Interviewer: How does a small protein hold on to a surface that mixes charged side chains, hydrophobic patches and exposed backbone? That is the problem at this site on a HAD family phosphatase from Coriobacteriia, and the binder is a 79-residue miniprotein.

The target sequence, possibly one domain of the protein: MDASNIGVIFDCDGTLLDSMGVWHELQYDLAKRAGGELTADDIAALAPMSIPECGAYFHEHFGLGEDDRDVVRTIDEYMLDFYRNRAEARPGALEFARALAEAGAHLTVASSSPKPYLMAGMQRCGFAPLLDRVLSVEDVHSTKRQPDVWDRAREIMGTPKETTWGVEDSAYAIDTLRNAGYRTLGVYDSDDAGTWEAMQAGAEHAVKTFEDLKLEDFLTWNESPLFLGAAEK

The starting binder: DFNELAREVLDALRNDPDFYDRFFDILERQVAEGVVAPNVRDQLRDGLDNPEVDDQEILDILDVIVNKLVAERERERRQ

Modelled complex:
Amino acid sequence: MDASNIGVIFDCDGTLLDSMGVWHELQYDLAKRAGGELTADDIAALAPMSIPECGAYFHEHFGLGEDDRDVVRTIDEYMLDFYRNRAEARPGALEFARALAEAGAHLTVASSSPKPYLMAGMQRCGFAPLLDRVLSVEDVHSTKRQPDVWDRAREIMGTPKETTWGVEDSAYAIDTLRNAGYRTLGVYDSDDAGTWEAMQAGAEHAVKTFEDLKLEDFLTWNESPLFLGAAEK
Amino acid sequence: DFNELAREVLDALRNDPDFYDRFFDILERQVAEGVVAPNVRDQLRDGLDNPEVDDQEILDILDVIVNKLVAERERERRQ
Repeated sequence: MDASNIGVIFDCDGTLLDSMGVWHELQYDLAKRAGGELTADDIAALAPMSIPECGAYFHEHFGLGEDDRDVVRTIDEYMLDFYRNRAEARPGALEFARALAEAGAHLTVASSSPKPYLMAGMQRCGFAPLLDRVLSVEDVHSTKRQPDVWDRAREIMGTPKETTWGVEDSAYAIDTLRNAGYRTLGVYDSDDAGTWEAMQAGAEHAVKTFEDLKLEDFLTWNESPLFLGAAEK
Repeated sequence: DFNELAREVLDALRNDPDFYDRFFDILERQVAEGVVAPNVRDQLRDGLDNPEVDDQEILDILDVIVNKLVAERERERRQ
């Protein structure tokens, strides 16, 4: 089969990698290093925080490290160690990506995560040799509420938009992709409570696991676009 | 690791014309064999030729190429 006109833009965390819980795991590890315990109030406060904010929180509230930056270095080391040494591909994800690449499809990763973490995870889990590029939203100075990162991925792959797919576990990212004219494949993520119904409604196709996704079925979907409602061009 | 290797390769591509020629001879063969996509080779050459392209973008392209070449060498050894 010749899939050289097909582009597939994968999200990383929660899509290719079983990695959505690592942020919580890190918080427990930092509290343990400080000789303390996370309270419910700590967990609620930490949930929306950036890495610098998390570093300041643990320094200020737990006395961890010499200063905020020392904690941020500890966080970064922990996260790099996770992606480098412990991250695992979601079941069937690597097999599907390999099948696409063997068929001639162009593959990229586009993620909101920091580039160094993405690169480490993609290499550890065997995706890296299959990819044309790994992109972070920081490369395009944007967020996944705008199509910029996927437009850049498509430019790199050189594929027509009508045969370029975004693969996501986030309902709002699926909405951005669909509104921009991309093909959409939603992937269930059990750690992201309450979004599966929105995913099934918003994505052209949706699967709970890559294990249920055969290359032949995907190629049939590619040839037979579904109309999910009126979209402005 | 790969990011450090890519930096060494970039320095060599810029400062050693014989290395540049050997690297692109290998890369052209890998494109012809389907190991590296032609768009990746073109992006590298265009980035090296354009001083306004950020070094980090060139390093990201080199990392892609190195990962593909390493995987192909491992496959060949198993044969």

Designer: The target offers charges such as Lys115, Asp132, Arg133 and Arg152, alongside the nonpolar Met119, Ala128 and Pro129. The binder meets them mainly with its third and fourth helices. All the structures and outcomes here are computed predictions, untested by experiment. Each mutant is compared with the reference, meaning the best design so far.

Interviewer: What does the binder substitution Glu57→Tyr do to affinity for the target?

Designer: It is predicted to reduce it sharply. Glu57, in helix 4, forms a salt bridge with the target's Arg152, whereas the tyrosine mutant has no reliable bound position. Losing the negative charge that complements the arginine is a likely cause, though the ring's bulk could also matter.

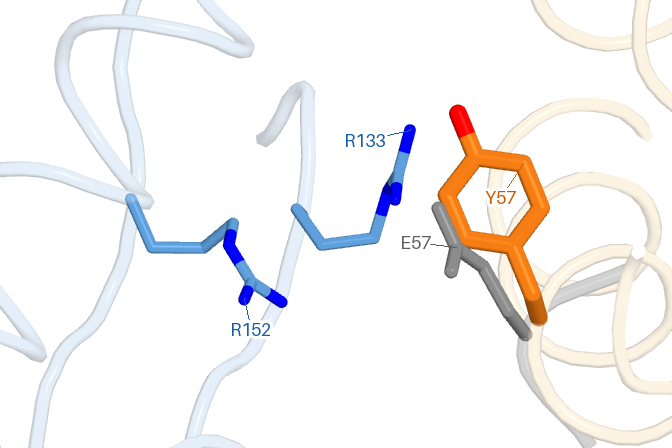
Glu57→Tyr near the target's Arg133 and Arg152, with the old side chain in gray, the new one in orange and target residues in blue. Throughout, dashed lines are the polar contacts of just the one model drawn; only those that persist from model to model count as bonds in the text.

Interviewer: How would you characterise the binding outcome of Asp60→Ser?

Designer: Severely impaired, in the prediction. Asp60, a turn further along helix 4, pairs with the target's Lys115 but also lies near its like-charged Asp139. Serine would remove both the attraction and the repulsion, and no convincing complex emerges. I infer that the salt bridge is worth more than the repulsion costs.

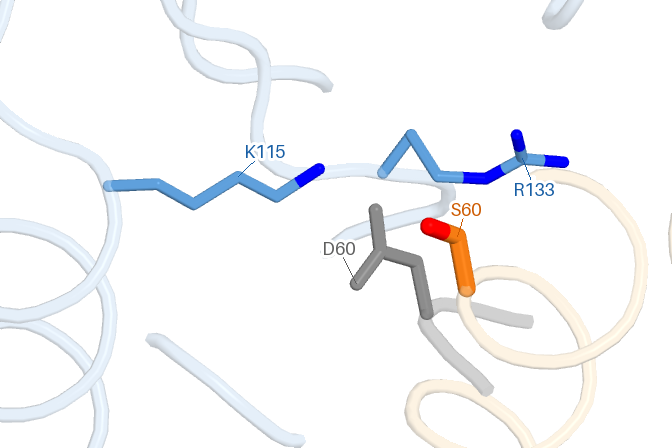
Asp60→Ser with the target's Lys115 and Arg133.

Interviewer: Does Asn3→Val strengthen or weaken the complex?

Designer: Neither, as modelled. Position 3 is in helix 1, and neither asparagine nor valine keeps a steady contact with the target. The added hydrophobic surface apparently has nothing to engage, so Asn3 stays.

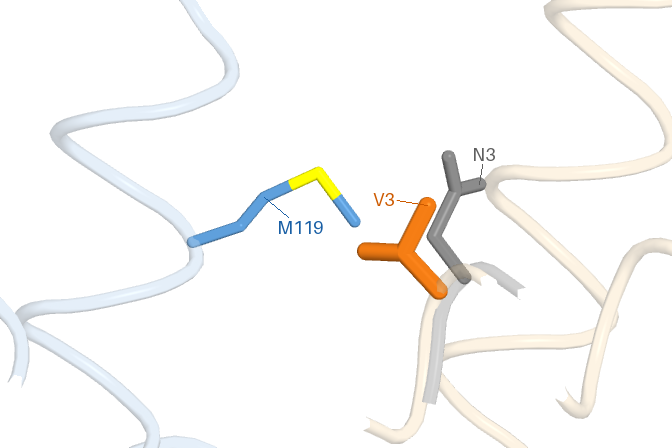
Asn3→Val with the target's Met119.

Interviewer: Can I order Gln43→Arg without worrying about losing binding?

Designer: No, predicted binding drops steeply. Gln43, in helix 3, hydrogen-bonds to the target's Arg133 and to the backbone of its Ile156. The mutant cannot be placed on the target with confidence. A neutral amide can both donate and accept hydrogen bonds, while arginine is a longer donor that would bring positive charge close to Arg133.

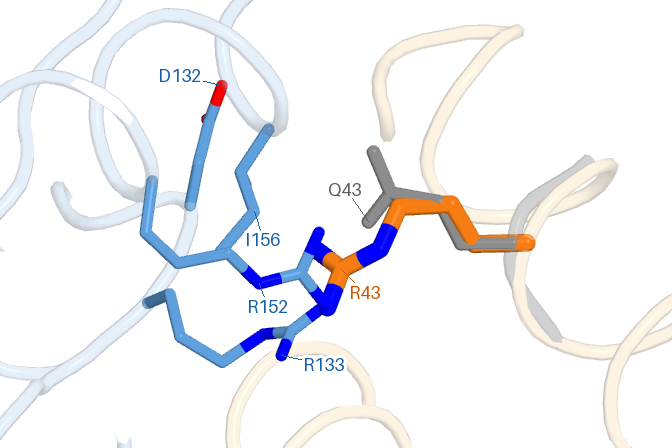
Gln43→Arg overlaid on the reference pose, with the target's Asp132, Arg133, Arg152 and Ile156.

Interviewer: Suppose someone swaps in Arg22→Glu. Is that an upgrade?

Designer: More of a wash for predicted binding. This helix 2 position has no lasting contact with the target in either form, which is probably why even a charge reversal makes so little difference. The reference keeps Arg22.

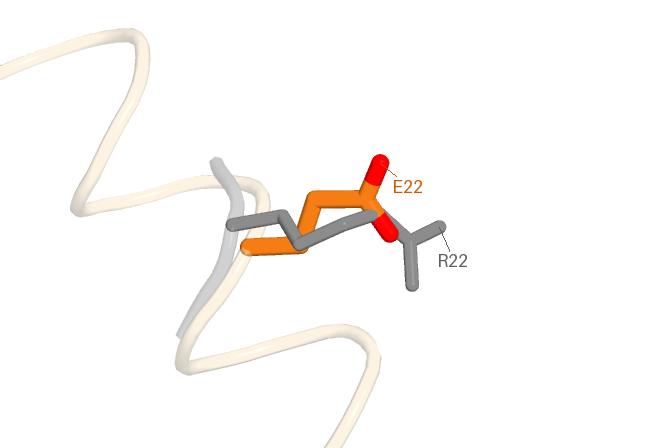
Arg22→Glu, with no target residue near enough to be drawn.

Interviewer: What happens to affinity with Phe2→Met?

Designer: The prediction leaves it about where it is. Phe2, in helix 1, rests against the target's Gln123, and the flexible methionine only grazes that residue. Since the contact can fade at no clear cost, it seems peripheral. Phe2 stays.

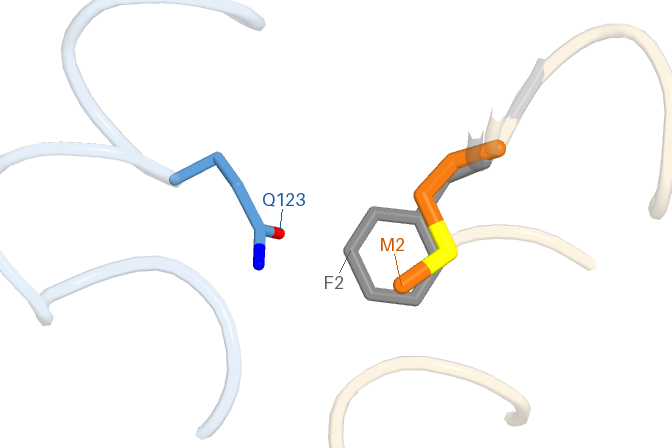
Phe2→Met with the target's Gln123.

Interviewer: How do you describe binding with Val40→Tyr?

Designer: The model has it badly impaired. Val40, in helix 3, makes no steady target contact in this reference, yet the mutant has no dependable docking arrangement. Lost contacts cannot explain that. The position adjoins Asn39, which does bond to the target, so a large ring may crowd the interface or disturb the binder's own packing.

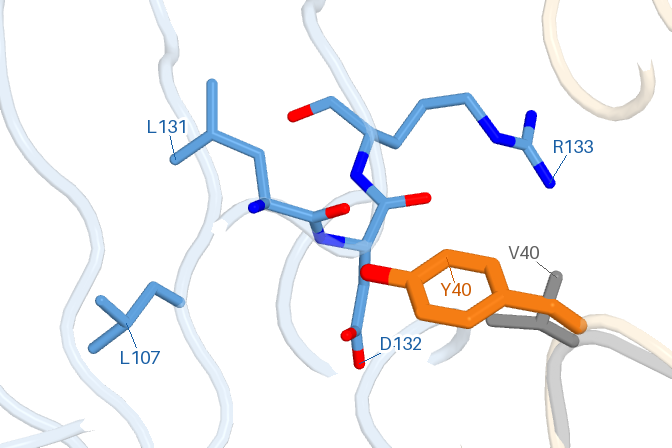
Val40→Tyr overlaid on the reference pose, with the target's Leu107, Leu131, Asp132 and Arg133.

Interviewer: Is the complex stronger or weaker with Gln43→Lys?

Designer: Much weaker, by prediction. Glutamine's hydrogen bonds to the target's Arg133 and Ile156 backbone are again at stake, and again no trustworthy complex appears. Lysine and arginine share a positive charge, extra length and an inability to accept hydrogen bonds at their tips. Any of these could be the trouble beside Arg133.

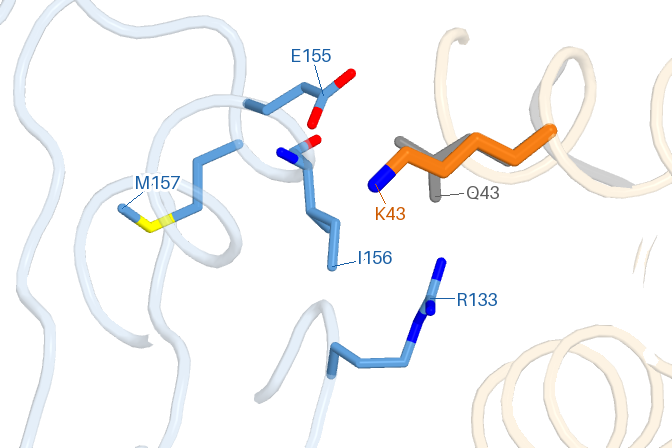
Gln43→Lys overlaid on the reference pose, with the target's Arg133, Glu155, Ile156 and Met157.

Interviewer: Could I order Val66→Leu and expect to keep binding?

Designer: Yes, binding is predicted to improve, and this mutant becomes the reference. Neither residue at this helix 4 position steadily touches the target, so the contacts offer no explanation. Leucine generally suits a helix better than valine and might steady this one, but that is conjecture.

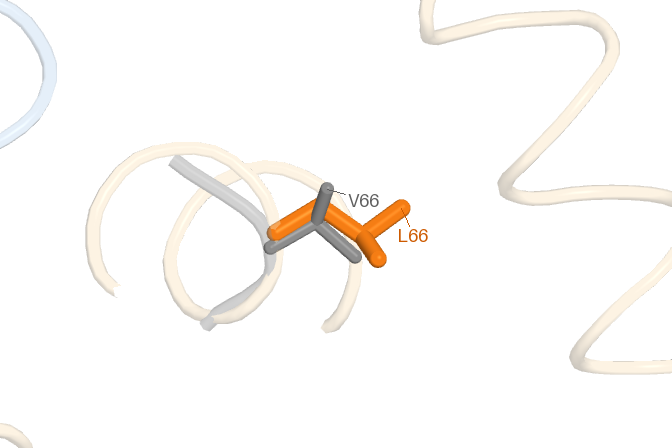
Val66→Leu, with no target residue within drawing range.

Interviewer: Would swapping in Val64→Ile be an upgrade?

Designer: Yes, a predicted upgrade. In the reference, Val64 on helix 4 lies against the target's Asp132. Isoleucine keeps that contact and also reaches the target's Leu131. It has the same branched base as valine with one more carbon, which plausibly fills spare room against this loop. The reference now carries Val64→Ile + Val66→Leu.

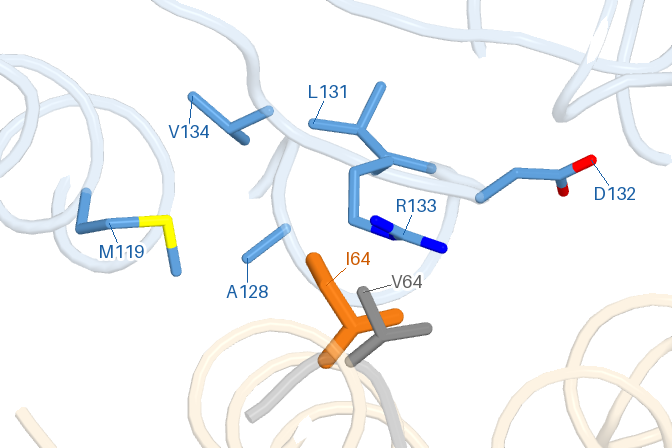
Val64→Ile with the target's Met119, Ala128, Leu131, Asp132, Arg133 and Val134.

Interviewer: How does affinity respond to Asn67→Gln?

Designer: Computed affinity hardly moves. Asn67, in helix 4, touches the target's Ala128, and the longer glutamine touches its Gln123 as well. An added contact need not bring a gain, perhaps because a more flexible side chain costs more to hold still. Asn67 is retained.

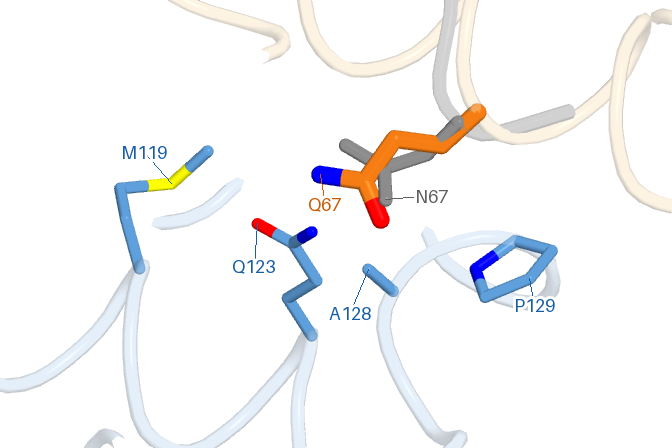
Asn67→Gln with the target's Met119, Gln123, Ala128 and Pro129.

Interviewer: What is the binding outcome of Ile64→Tyr?

Designer: A large predicted loss. Isoleucine nestles against the target's Leu131 and Asp132, while the tyrosine mutant finds no credible binding position. The space that accepts one extra carbon is probably too tight for a rigid ring and its hydroxyl.

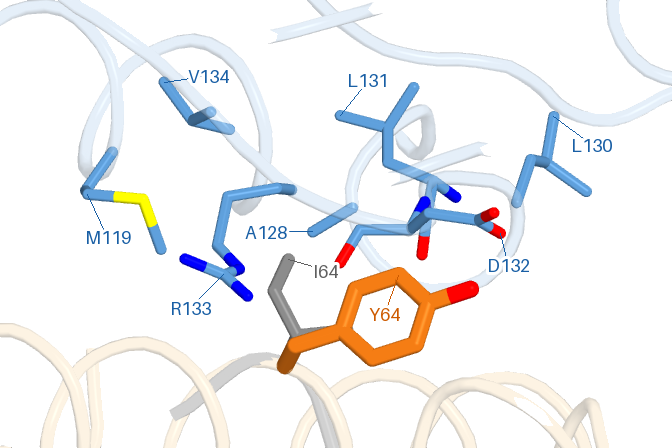
Ile64→Tyr overlaid on the reference pose, with the target's Met119, Ala128, Leu130, Leu131, Asp132, Arg133 and Val134.

Interviewer: Does Asn39→Leu make the complex firmer or looser?

Designer: Far looser, according to the model. Asn39, in helix 3, hydrogen-bonds to the target's Asp132 and to the backbone of its Ile156. With leucine, the placement on the target becomes uncertain. Leucine is similar in size but its side chain cannot hydrogen-bond, which suggests that this spot needs polar chemistry.

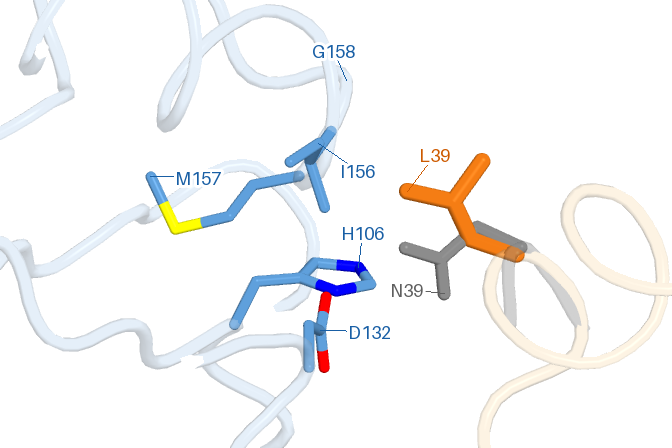
Asn39→Leu overlaid on the reference pose, with the target's His106, Asp132, Ile156, Met157 and Gly158.

Interviewer: Is Val40→Met safe to order, as far as binding goes?

Designer: No, binding is expected to fall a long way. In the current reference Val40 does touch the target's Asp132, and the methionine mutant yields no well-defined complex. Flexible methionine fares as poorly as rigid tyrosine, so the position seems to need valine's compactness or its branched shape.

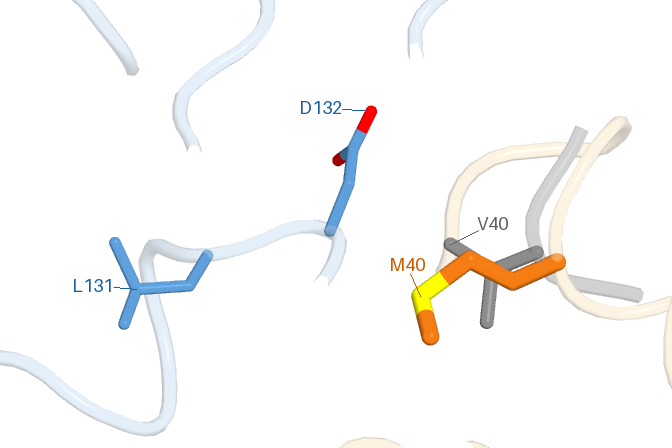
Val40→Met with the target's Leu131 and Asp132.

Interviewer: Suppose Asp63→Phe goes in. Is that an upgrade?

Designer: Yes, a large predicted upgrade. Asp63, in helix 4, sits against the target's Met119, a nonpolar partner for a charged group. Phenylalanine covers both Met119 and Gln123, and the binder's Asp60 now touches Met119 too. Aromatic rings pair well with methionine, and removing the carboxylate probably lowers the cost of shedding water there. Phe63 joins Ile64 and Leu66 in the reference.

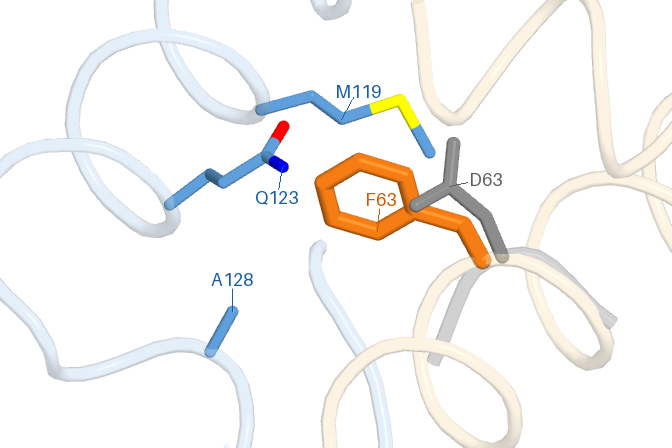
Asp63→Phe with the target's Met119, Gln123 and Ala128.

Interviewer: What does Ile64→Ala do to affinity?

Designer: It reduces predicted affinity. In this reference Ile64 contacts the target's Leu131, Asp132 and Arg133, whereas alanine merely brushes Leu131 and Asp132. The binder's Asn39 also loses its hydrogen bond to Asp132, and its Asn67 gains a hydrogen bond to the target's Gln123 but loses touch with Pro129. Alanine likely leaves a gap that lets the surrounding interface shift, so Ile64 stays.

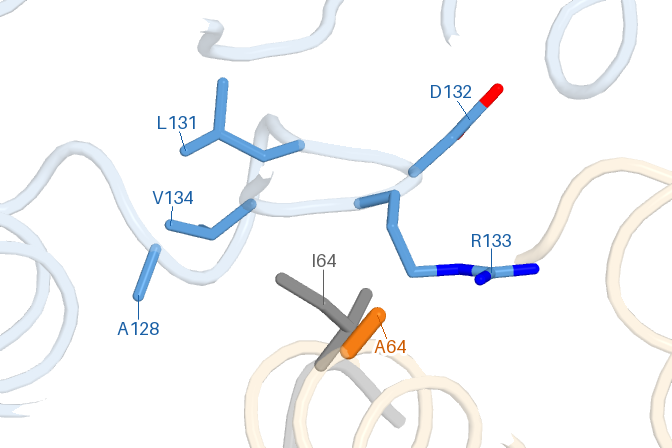
Ile64→Ala with the target's Ala128, Leu131, Asp132, Arg133 and Val134.

Interviewer: Which design comes out best overall?

Designer: The one with Asp63→Phe + Val64→Ile + Val66→Leu, all in helix 4. It is predicted to bind far better than the starting design, and its interface is modelled with confidence.

Its sequence: DFNELAREVLDALRNDPDFYDRFFDILERQVAEGVVAPNVRDQLRDGLDNPEVDDQEILDILFIILNKLVAERERERRQ

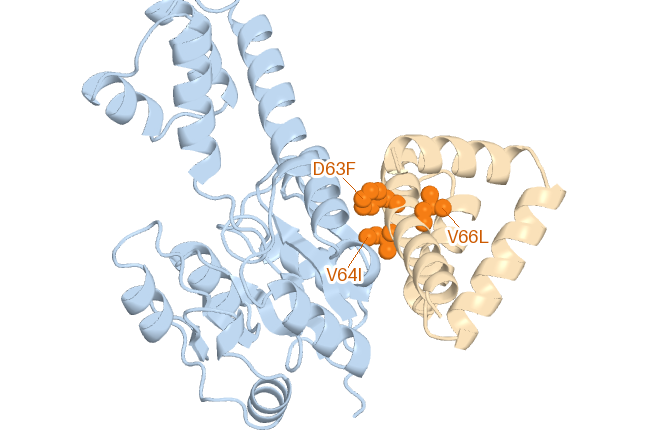
The whole final complex, with the target in pale blue, the binder in pale orange and side chains that differ from the start as orange spheres.

Interviewer: So what does this target want from a binder?

Designer: The predictions favor close nonpolar packing along helix 4, supported by specific polar partners. On the binder, that means an aromatic ring at 63 over the target's Met119 and Gln123, and a medium, branched side chain at 64 against Leu131, Asp132 and Arg133. At 64, isoleucine beats valine, while alanine appears too small and tyrosine too large. Leucine is preferred at 66, for reasons the contacts do not reveal.

They also favor acids at binder positions 57 and 60, with Glu57 pairing with the target's Arg133 and Arg152 in the final model, and Asp60 with its Lys115. The neutral amides Asn39 and Gln43 supply hydrogen bonds to the target's Asp132 and Arg133 respectively, and to its Ile156 backbone. The binder's Ile61, Lys68 and Ala71 also contact the target, Lys68 through the backbone of Pro129 and Leu131, but no mutant probes their importance.

The substitutions tried at 2, 3, 22 and 67 make little predicted difference. What the predictions argue against is giving up either acid, placing a positive charge at 43, making 39 hydrophobic, or putting a bulky side chain at 40 or 64.